# Fitting a nanobody to a DUF1934 protein

How does a nanobody cover a mostly beta-stranded surface where greasy side chains lie among charges and polar backbone groups? Burying the greasy parts usually pays, but any polar group stripped of water needs a new partner. Our target, a DUF1934 domain-containing protein from Gorillibacterium, poses this problem.

Target: MNNKNKVKLTLNSCSNEETICLTYLADRYVKGVNQYFRYTEVEGTGRTVTLLKVGPEEIRVIRQGDIESEQTFAVGEFRPGFYRTEQGTLQLSTQTSLVSVHLEEGLGTVEWAYEMHLAGEFVGKYQLAVLIEEAGLC

Starting nanobody: QVQLVESGGALVQPGGSLRLSCAASGFNLRYGVSRWYRQAPGKEREWVAGMLGFSPATSYEDSVKGRFTISRDDARNTVYLQMNSLKPEDTAVYYCNVLGRGNYWGQGTQVTVSS

Predicted starting complex, target first:
Amino acid sequence: MNNKNKVKLTLNSCSNEETICLTYLADRYVKGVNQYFRYTEVEGTGRTVTLLKVGPEEIRVIRQGDIESEQTFAVGEFRPGFYRTEQGTLQLSTQTSLVSVHLEEGLGTVEWAYEMHLAGEFVGKYQLAVLIEEAGLC
Amino acid sequence: QVQLVESGGALVQPGGSLRLSCAASGFNLRYGVSRWYRQAPGKEREWVAGMLGFSPATSYEDSVKGRFTISRDDARNTVYLQMNSLKPEDTAVYYCNVLGRGNYWGQGTQVTVSS
């Protein structure tokens, strides 16, 4: 099933009663057991295309543009990644404690939680939730 | 040369609110990790909150969750810490920290919570 759909992504950083909420229009497509969501982040004059790859037990986030990065989230040992800008490349590693995927026909929720290290230094514990809905809610 | 300048520290009553600012120059905050630390008298410096520059993810130390919010204004290249429901135990010098190609610290700003 490789049909492309438009969906609305709402990304929440859920670590407090306060939530940072960002909404994007994304292209959805399926390849094998994985669902892919591609969207563009625009901040000021910057542009980054993000590909969110959602597998049954693994999330991969790939970013391309003025920021390039790759991170893999699967429960277990630290996974390597990178974060690259015009100012250089930083090595990332993530240790994921939760991956929760509840999607029907590409709609629903995806959540993951992890500890991140940047250049070997602990930089925090994070939790993200993505709500995926039909496009057309203007 | 990277510089971080904190501001907003003040004396405030318990239950009050403050907003700390950290203006960065010489480094684009989207390209690293912004963090807030604090150090109370006689104690070790402790991590308070963090925000990734390359994703919307934020992280908080347990004792401030629900009361503190880290945020960023990319146009001003400034990171903020909104502190609500302040308690006497929040009294500390608060430091801005940015981790990128280097590890950079601000000078600190004093927050005092006292009746």

Numbering is sequential along each chain, with no antibody scheme. All structures and outcomes come from computational prediction, not measurement. Each trial makes a few swaps in the parent, the best nanobody so far.

## S59N/N103F

What do an amide in CDR2 and a ring in CDR3 bring? The design ranks far lower. In the parent, S59 hydrogen-bonds to the target's K125 backbone, and N103 to its E121. The variant cannot be placed reliably, so the cause is unclear.

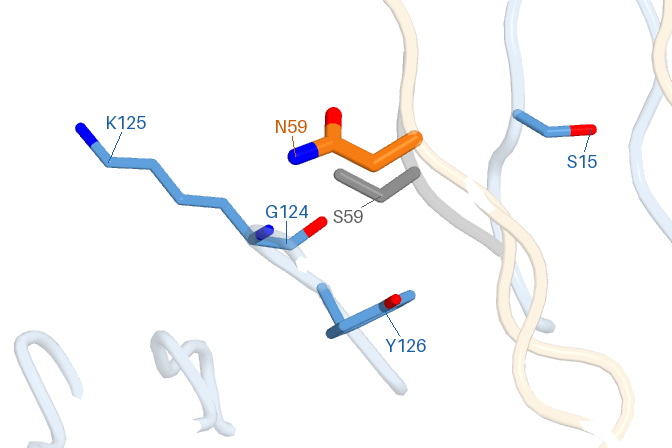
S59N near target G124, K125 and Y126, with the old side chain gray, the new orange and the target blue. Here and below, any dashes link polar atoms that lie close in one sampled model; the text goes by what most predictions agree on, which may be fewer bonds.

## Y31D/F54W

What if CDR1 loses a ring while CDR2 gains a larger one? This is a better predicted binder and becomes the parent. D31 keeps only target T85 among tyrosine's partners. W54 retains target Y83 and M116 and reaches L92, plausibly burying more hydrophobic surface.

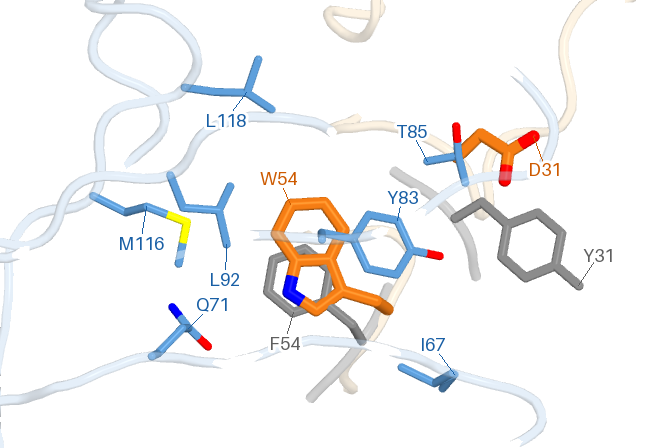
F54W and Y31D near target Y83, T85, L92 and M116.

## L52P/R101L

How do proline in CDR2 and leucine in CDR3 fare? They outperform in silico and are carried forward. P52 still meets target M116 and Y126. L101 gives up a hydrogen bond to target Q87 but adds G88 and L90. W54 now touches that leucine too, suggesting a shared hydrophobic cluster.

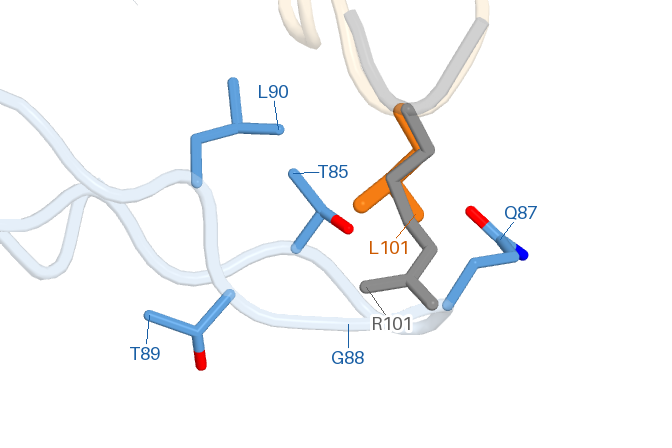
R101L near target Q87, G88 and L90.

## R30L/G100R

What happens when arginine leaves CDR1 and appears in CDR3? Binding is predicted to weaken sharply. L30 loses the salt bridge to target D66, and R100's new hydrogen bond to target Q87 apparently cannot compensate.

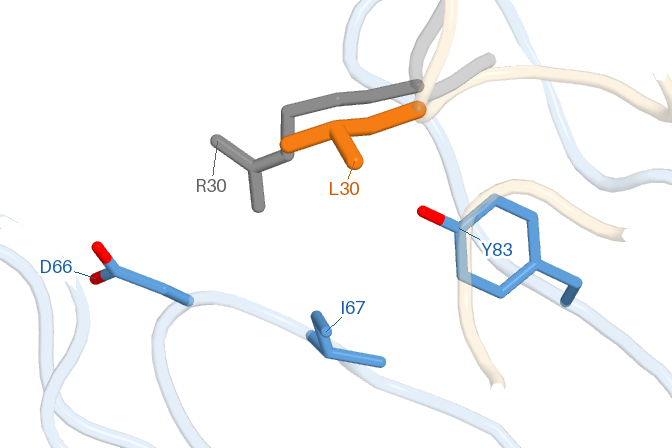
R30L near target D66 and Y83.

## R35Y/N103K

And if CDR1 takes tyrosine while CDR3 takes lysine? The pair is computed to be unfavorable. K103 takes over R35's salt bridge to target E121, but the hydrogen bond to the target's F122 backbone disappears. Charge alone may not replace arginine's geometry.

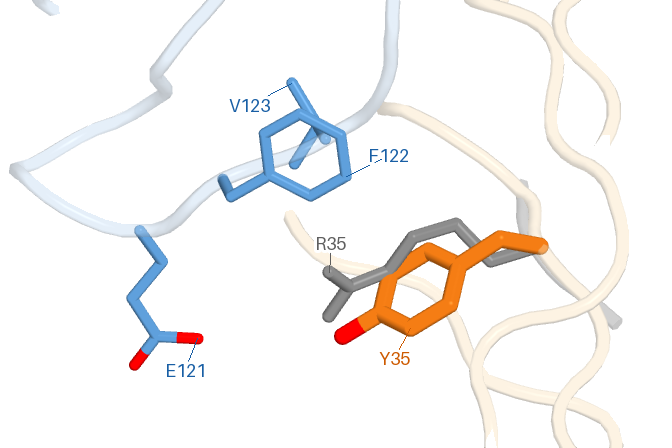
R35Y near target E121, F122 and V123.

## D31T/W54V/T58Y

How do two beta-branched residues and a tyrosine suit CDR1 and CDR2? The design ranks far lower, with no dependable pose. The parent's W54 touches target I67, Y83, L90, L92 and M116, a spread valine probably cannot cover. Replacing T58, which hydrogen-bonds to target S15, may also contribute.

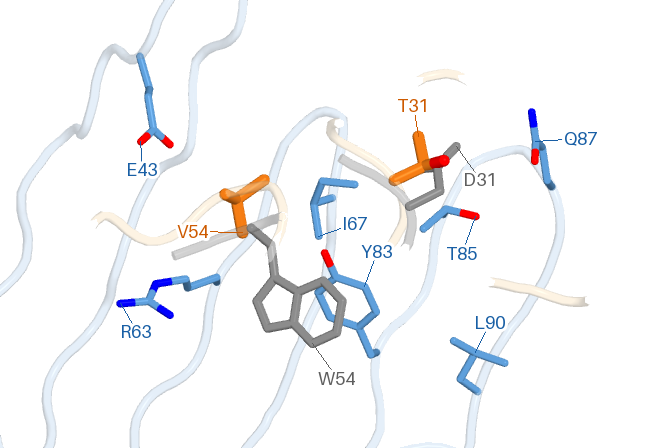
W54V and D31T near target I67, Y83 and T85.

## D31Y/W54F/A57L

What if the original rings return alongside a CDR2 leucine? The ranking is essentially unchanged, and the parent stays. Y31 hydrogen-bonds to target E86, F54 loses target L90, and L57 reaches target L128. Gains and losses may cancel.

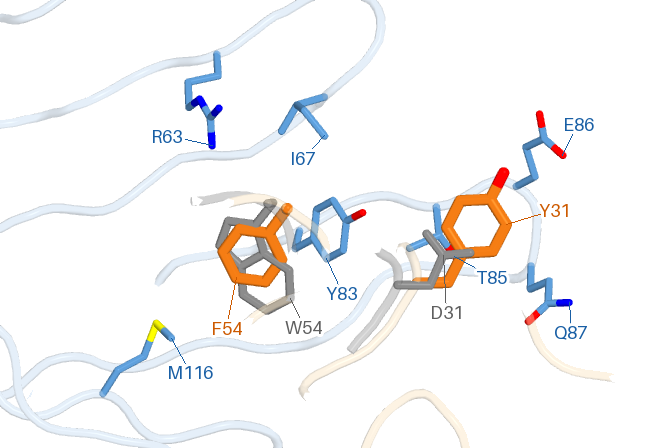
W54F and D31Y near target Y83, E86 and M116.

## L99F/G100A

What does extra bulk in CDR3 do? It gives a poorer predicted binder. F99 adds target V123 to L118 and E121, while A100, like glycine, only grazes the target. These contacts do not explain the drop.

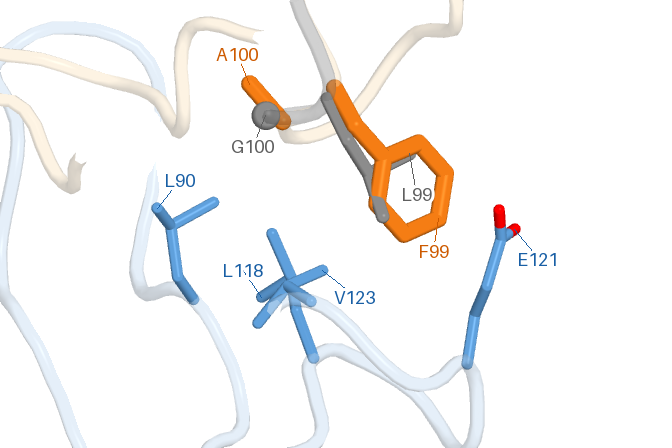
L99F and G100A near target L118, E121 and V123.

## S34T/A57V/G100S

How about one small enlargement in each CDR? This design ranks higher and becomes the parent. V57 keeps target Y126 and adds L128. T34 has no lasting contact and S100 only brushes the target, so valine's hydrophobic reach is a plausible, though unisolated, cause.

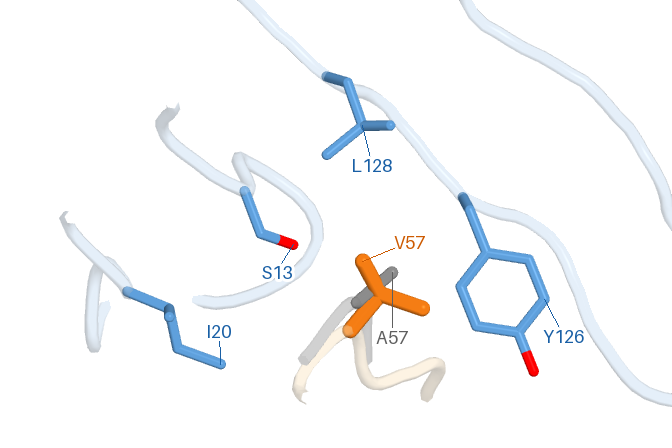
A57V near target Y126 and L128.

## W54F/T58V/N103V

What follows from a smaller ring and two valines? The design underperforms heavily in silico. F54 loses target L90, and V58 lacks the hydroxyl that bonds to target S15, although its backbone bond survives. V103 gives up only a marginal contact, so the CDR2 losses seem likelier causes.

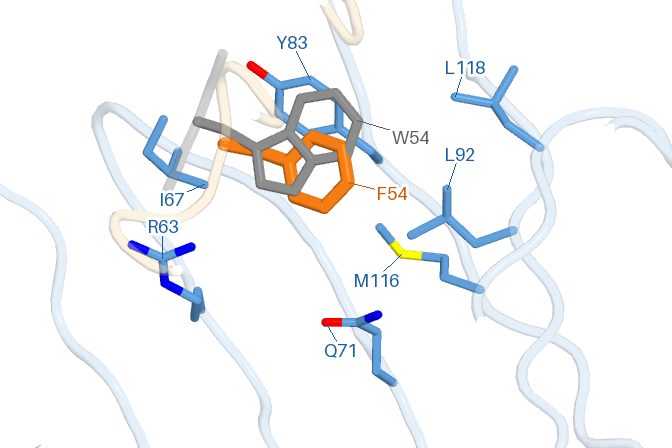
W54F near target Y83, L92 and M116.

## P56E/S59N

How does CDR2 respond to an acid and an amide? The change is computed to be strongly unfavorable. E56 loosens proline's contact with the target's hydrophobic I20. N59 keeps the bond to the target's K125 backbone and gains one to S15, but stops packing against K125 and Y126, suggesting a looser fit.

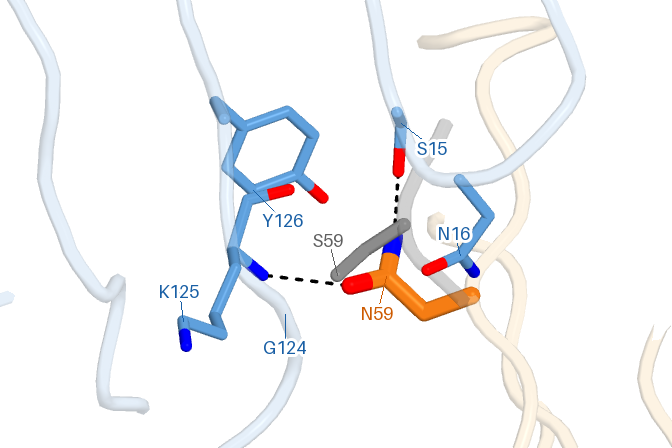
S59N near target S15, G124 and K125.

## W54N/P56V

What about asparagine and valine in that loop? They are predicted to weaken binding. V56 still meets target I20, while the small, polar N54 loses target L90 and L92, probably leaving them less buried.

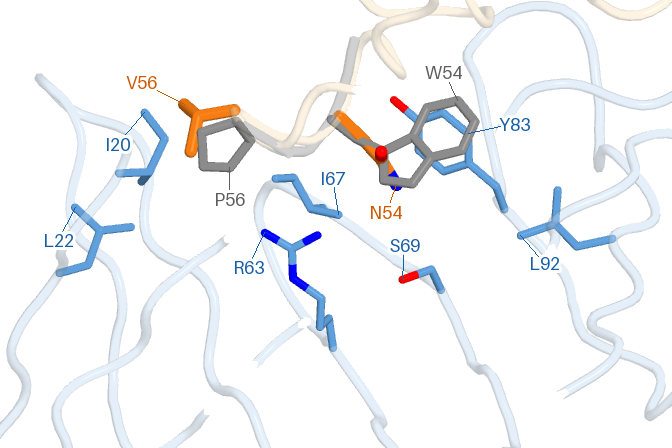
W54N and P56V near target I20, Y83 and L92.

## D31V/V33I/S100F

What if CDR1 and CDR3 become greasier? The result is a far poorer predicted binder, without a trustworthy pose. In the parent, D31 meets target T85, V33 meets target V123, and S100 skims target L90 and L118. Crowding is possible but unproven.

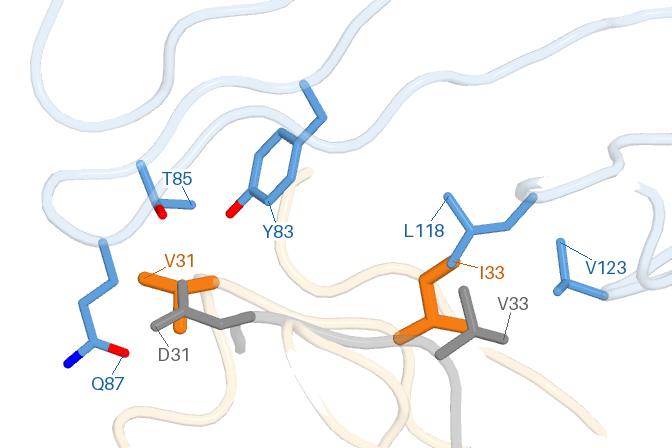
D31V and V33I near target T85 and V123.

## D31S/L99I

How do a CDR1 serine and a leucine isomer in CDR3 compare? They rank lower. S31 preserves contact with target T85, but I99 loses target L118, perhaps because branching nearer the backbone changes its reach.

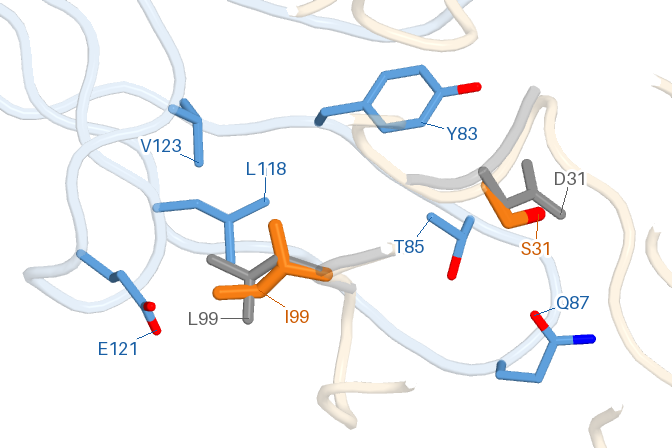
D31S and L99I near target T85, L118 and E121.

## D31Y/W54F/V57A

What if three positions revert to their starting residues? Predicted binding weakens greatly. Y31 hydrogen-bonds to target E86, but F54 loses target L90 and A57 loses target L128. The same rings broke even against an earlier parent when paired with L57, which supports a role for reaching L128.

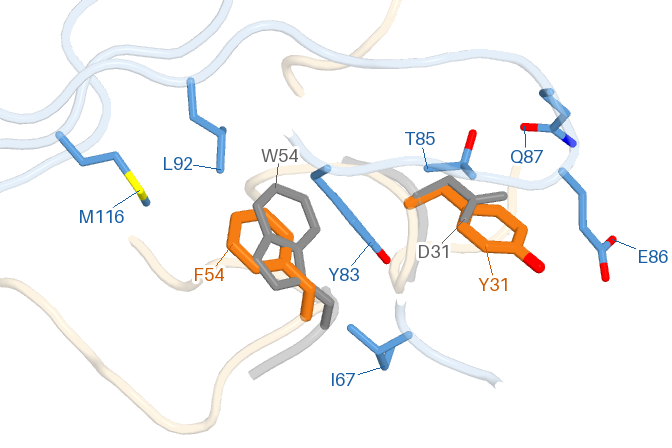
W54F and D31Y near target Y83, E86 and L92.

## M51L/S59N

How do leucine and asparagine pair in CDR2? They rank far below the parent. L51 loses a faint contact with target Y126, and N59 again stops packing against target K125 and Y126. Neighboring T58 loses its bond to target S15, suggesting the loop shifts.

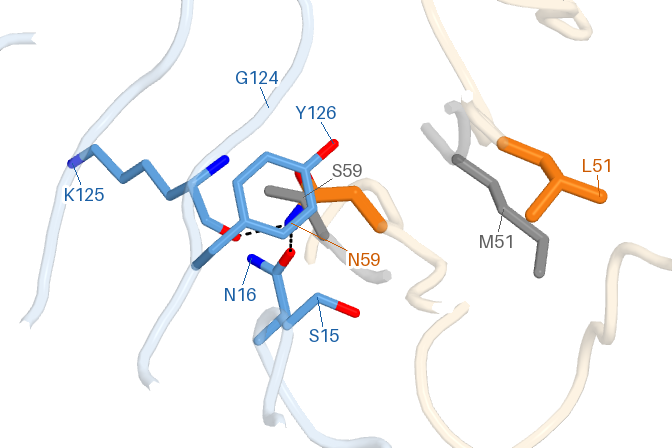
S59N and M51L near target S15, K125 and Y126.

## R35G/S59W

What comes of the smallest residue in CDR1 and the largest in CDR2? The pair is computed to be highly unfavorable, and no reliable pose emerges. Glycine cannot form R35's salt bridge to target E121, and tryptophan may not fit where S59 meets the target strand.

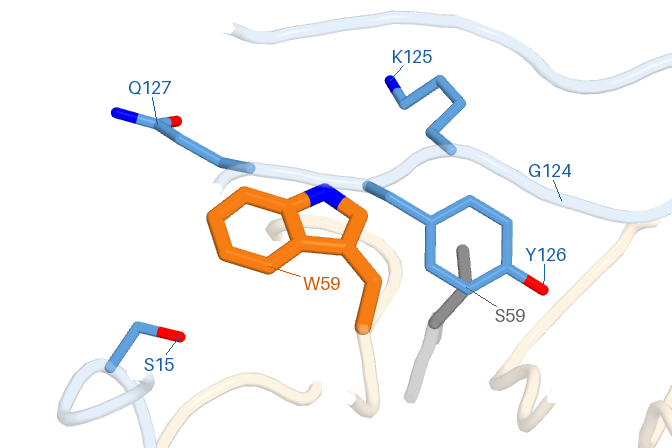
S59W near target G124, K125 and Y126.

## D31I/S59D

What if aspartate leaves CDR1 and appears in CDR2? The design underperforms by a wide margin in silico. I31 adds target Y83 and Q87, but D59 loses target G124. R30's salt bridge and R35's bond to target F122 also vanish, suggesting a wider disturbance.

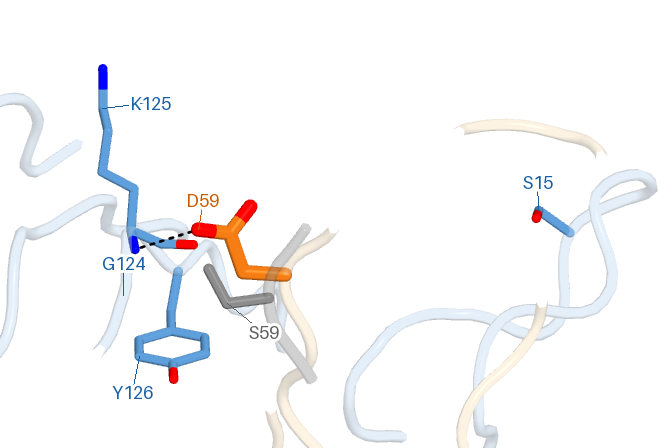
S59D near target G124, K125 and Y126.

## What this target wants

The best design carries Y31D/S34T/L52P/F54W/A57V/G100S/R101L. It ranks far higher than the start, with a confidently predicted interface.

Final nanobody: QVQLVESGGALVQPGGSLRLSCAASGFNLRDGVTRWYRQAPGKEREWVAGMPGWSPVTSYEDSVKGRFTISRDDARNTVYLQMNSLKPEDTAVYYCNVLSLGNYWGQGTQVTVSS

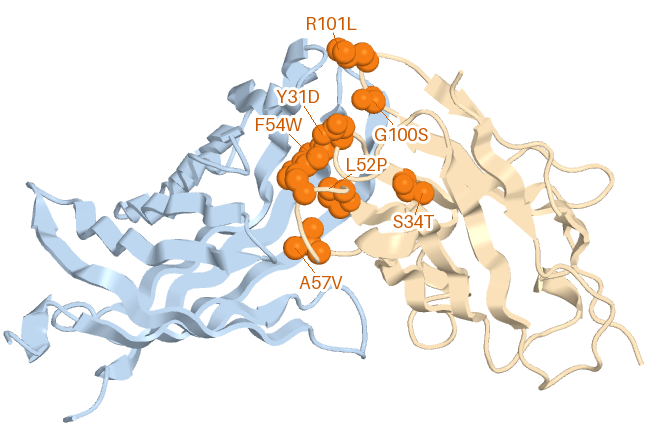
The final complex, target pale blue and binder pale orange, with changed side chains as orange spheres.

The predictions favor well-placed hydrophobic side chains: W54 and L101 sharing target L90, P52 against target M116 and Y126, a medium aliphatic residue at binder position 57 reaching target L128, and L99 on target L118.

They also favor keeping the polar anchors: R30 and R35 paired with target D66 and E121, T58's hydroxyl on target S15, and a small serine at binder position 59 against the target's K125 backbone.

Avoid replacing that serine, since every design that does so ranks far lower, as do both with a bulky residue at binder position 100. Because the swaps always come in groups, each single-position preference remains an inference.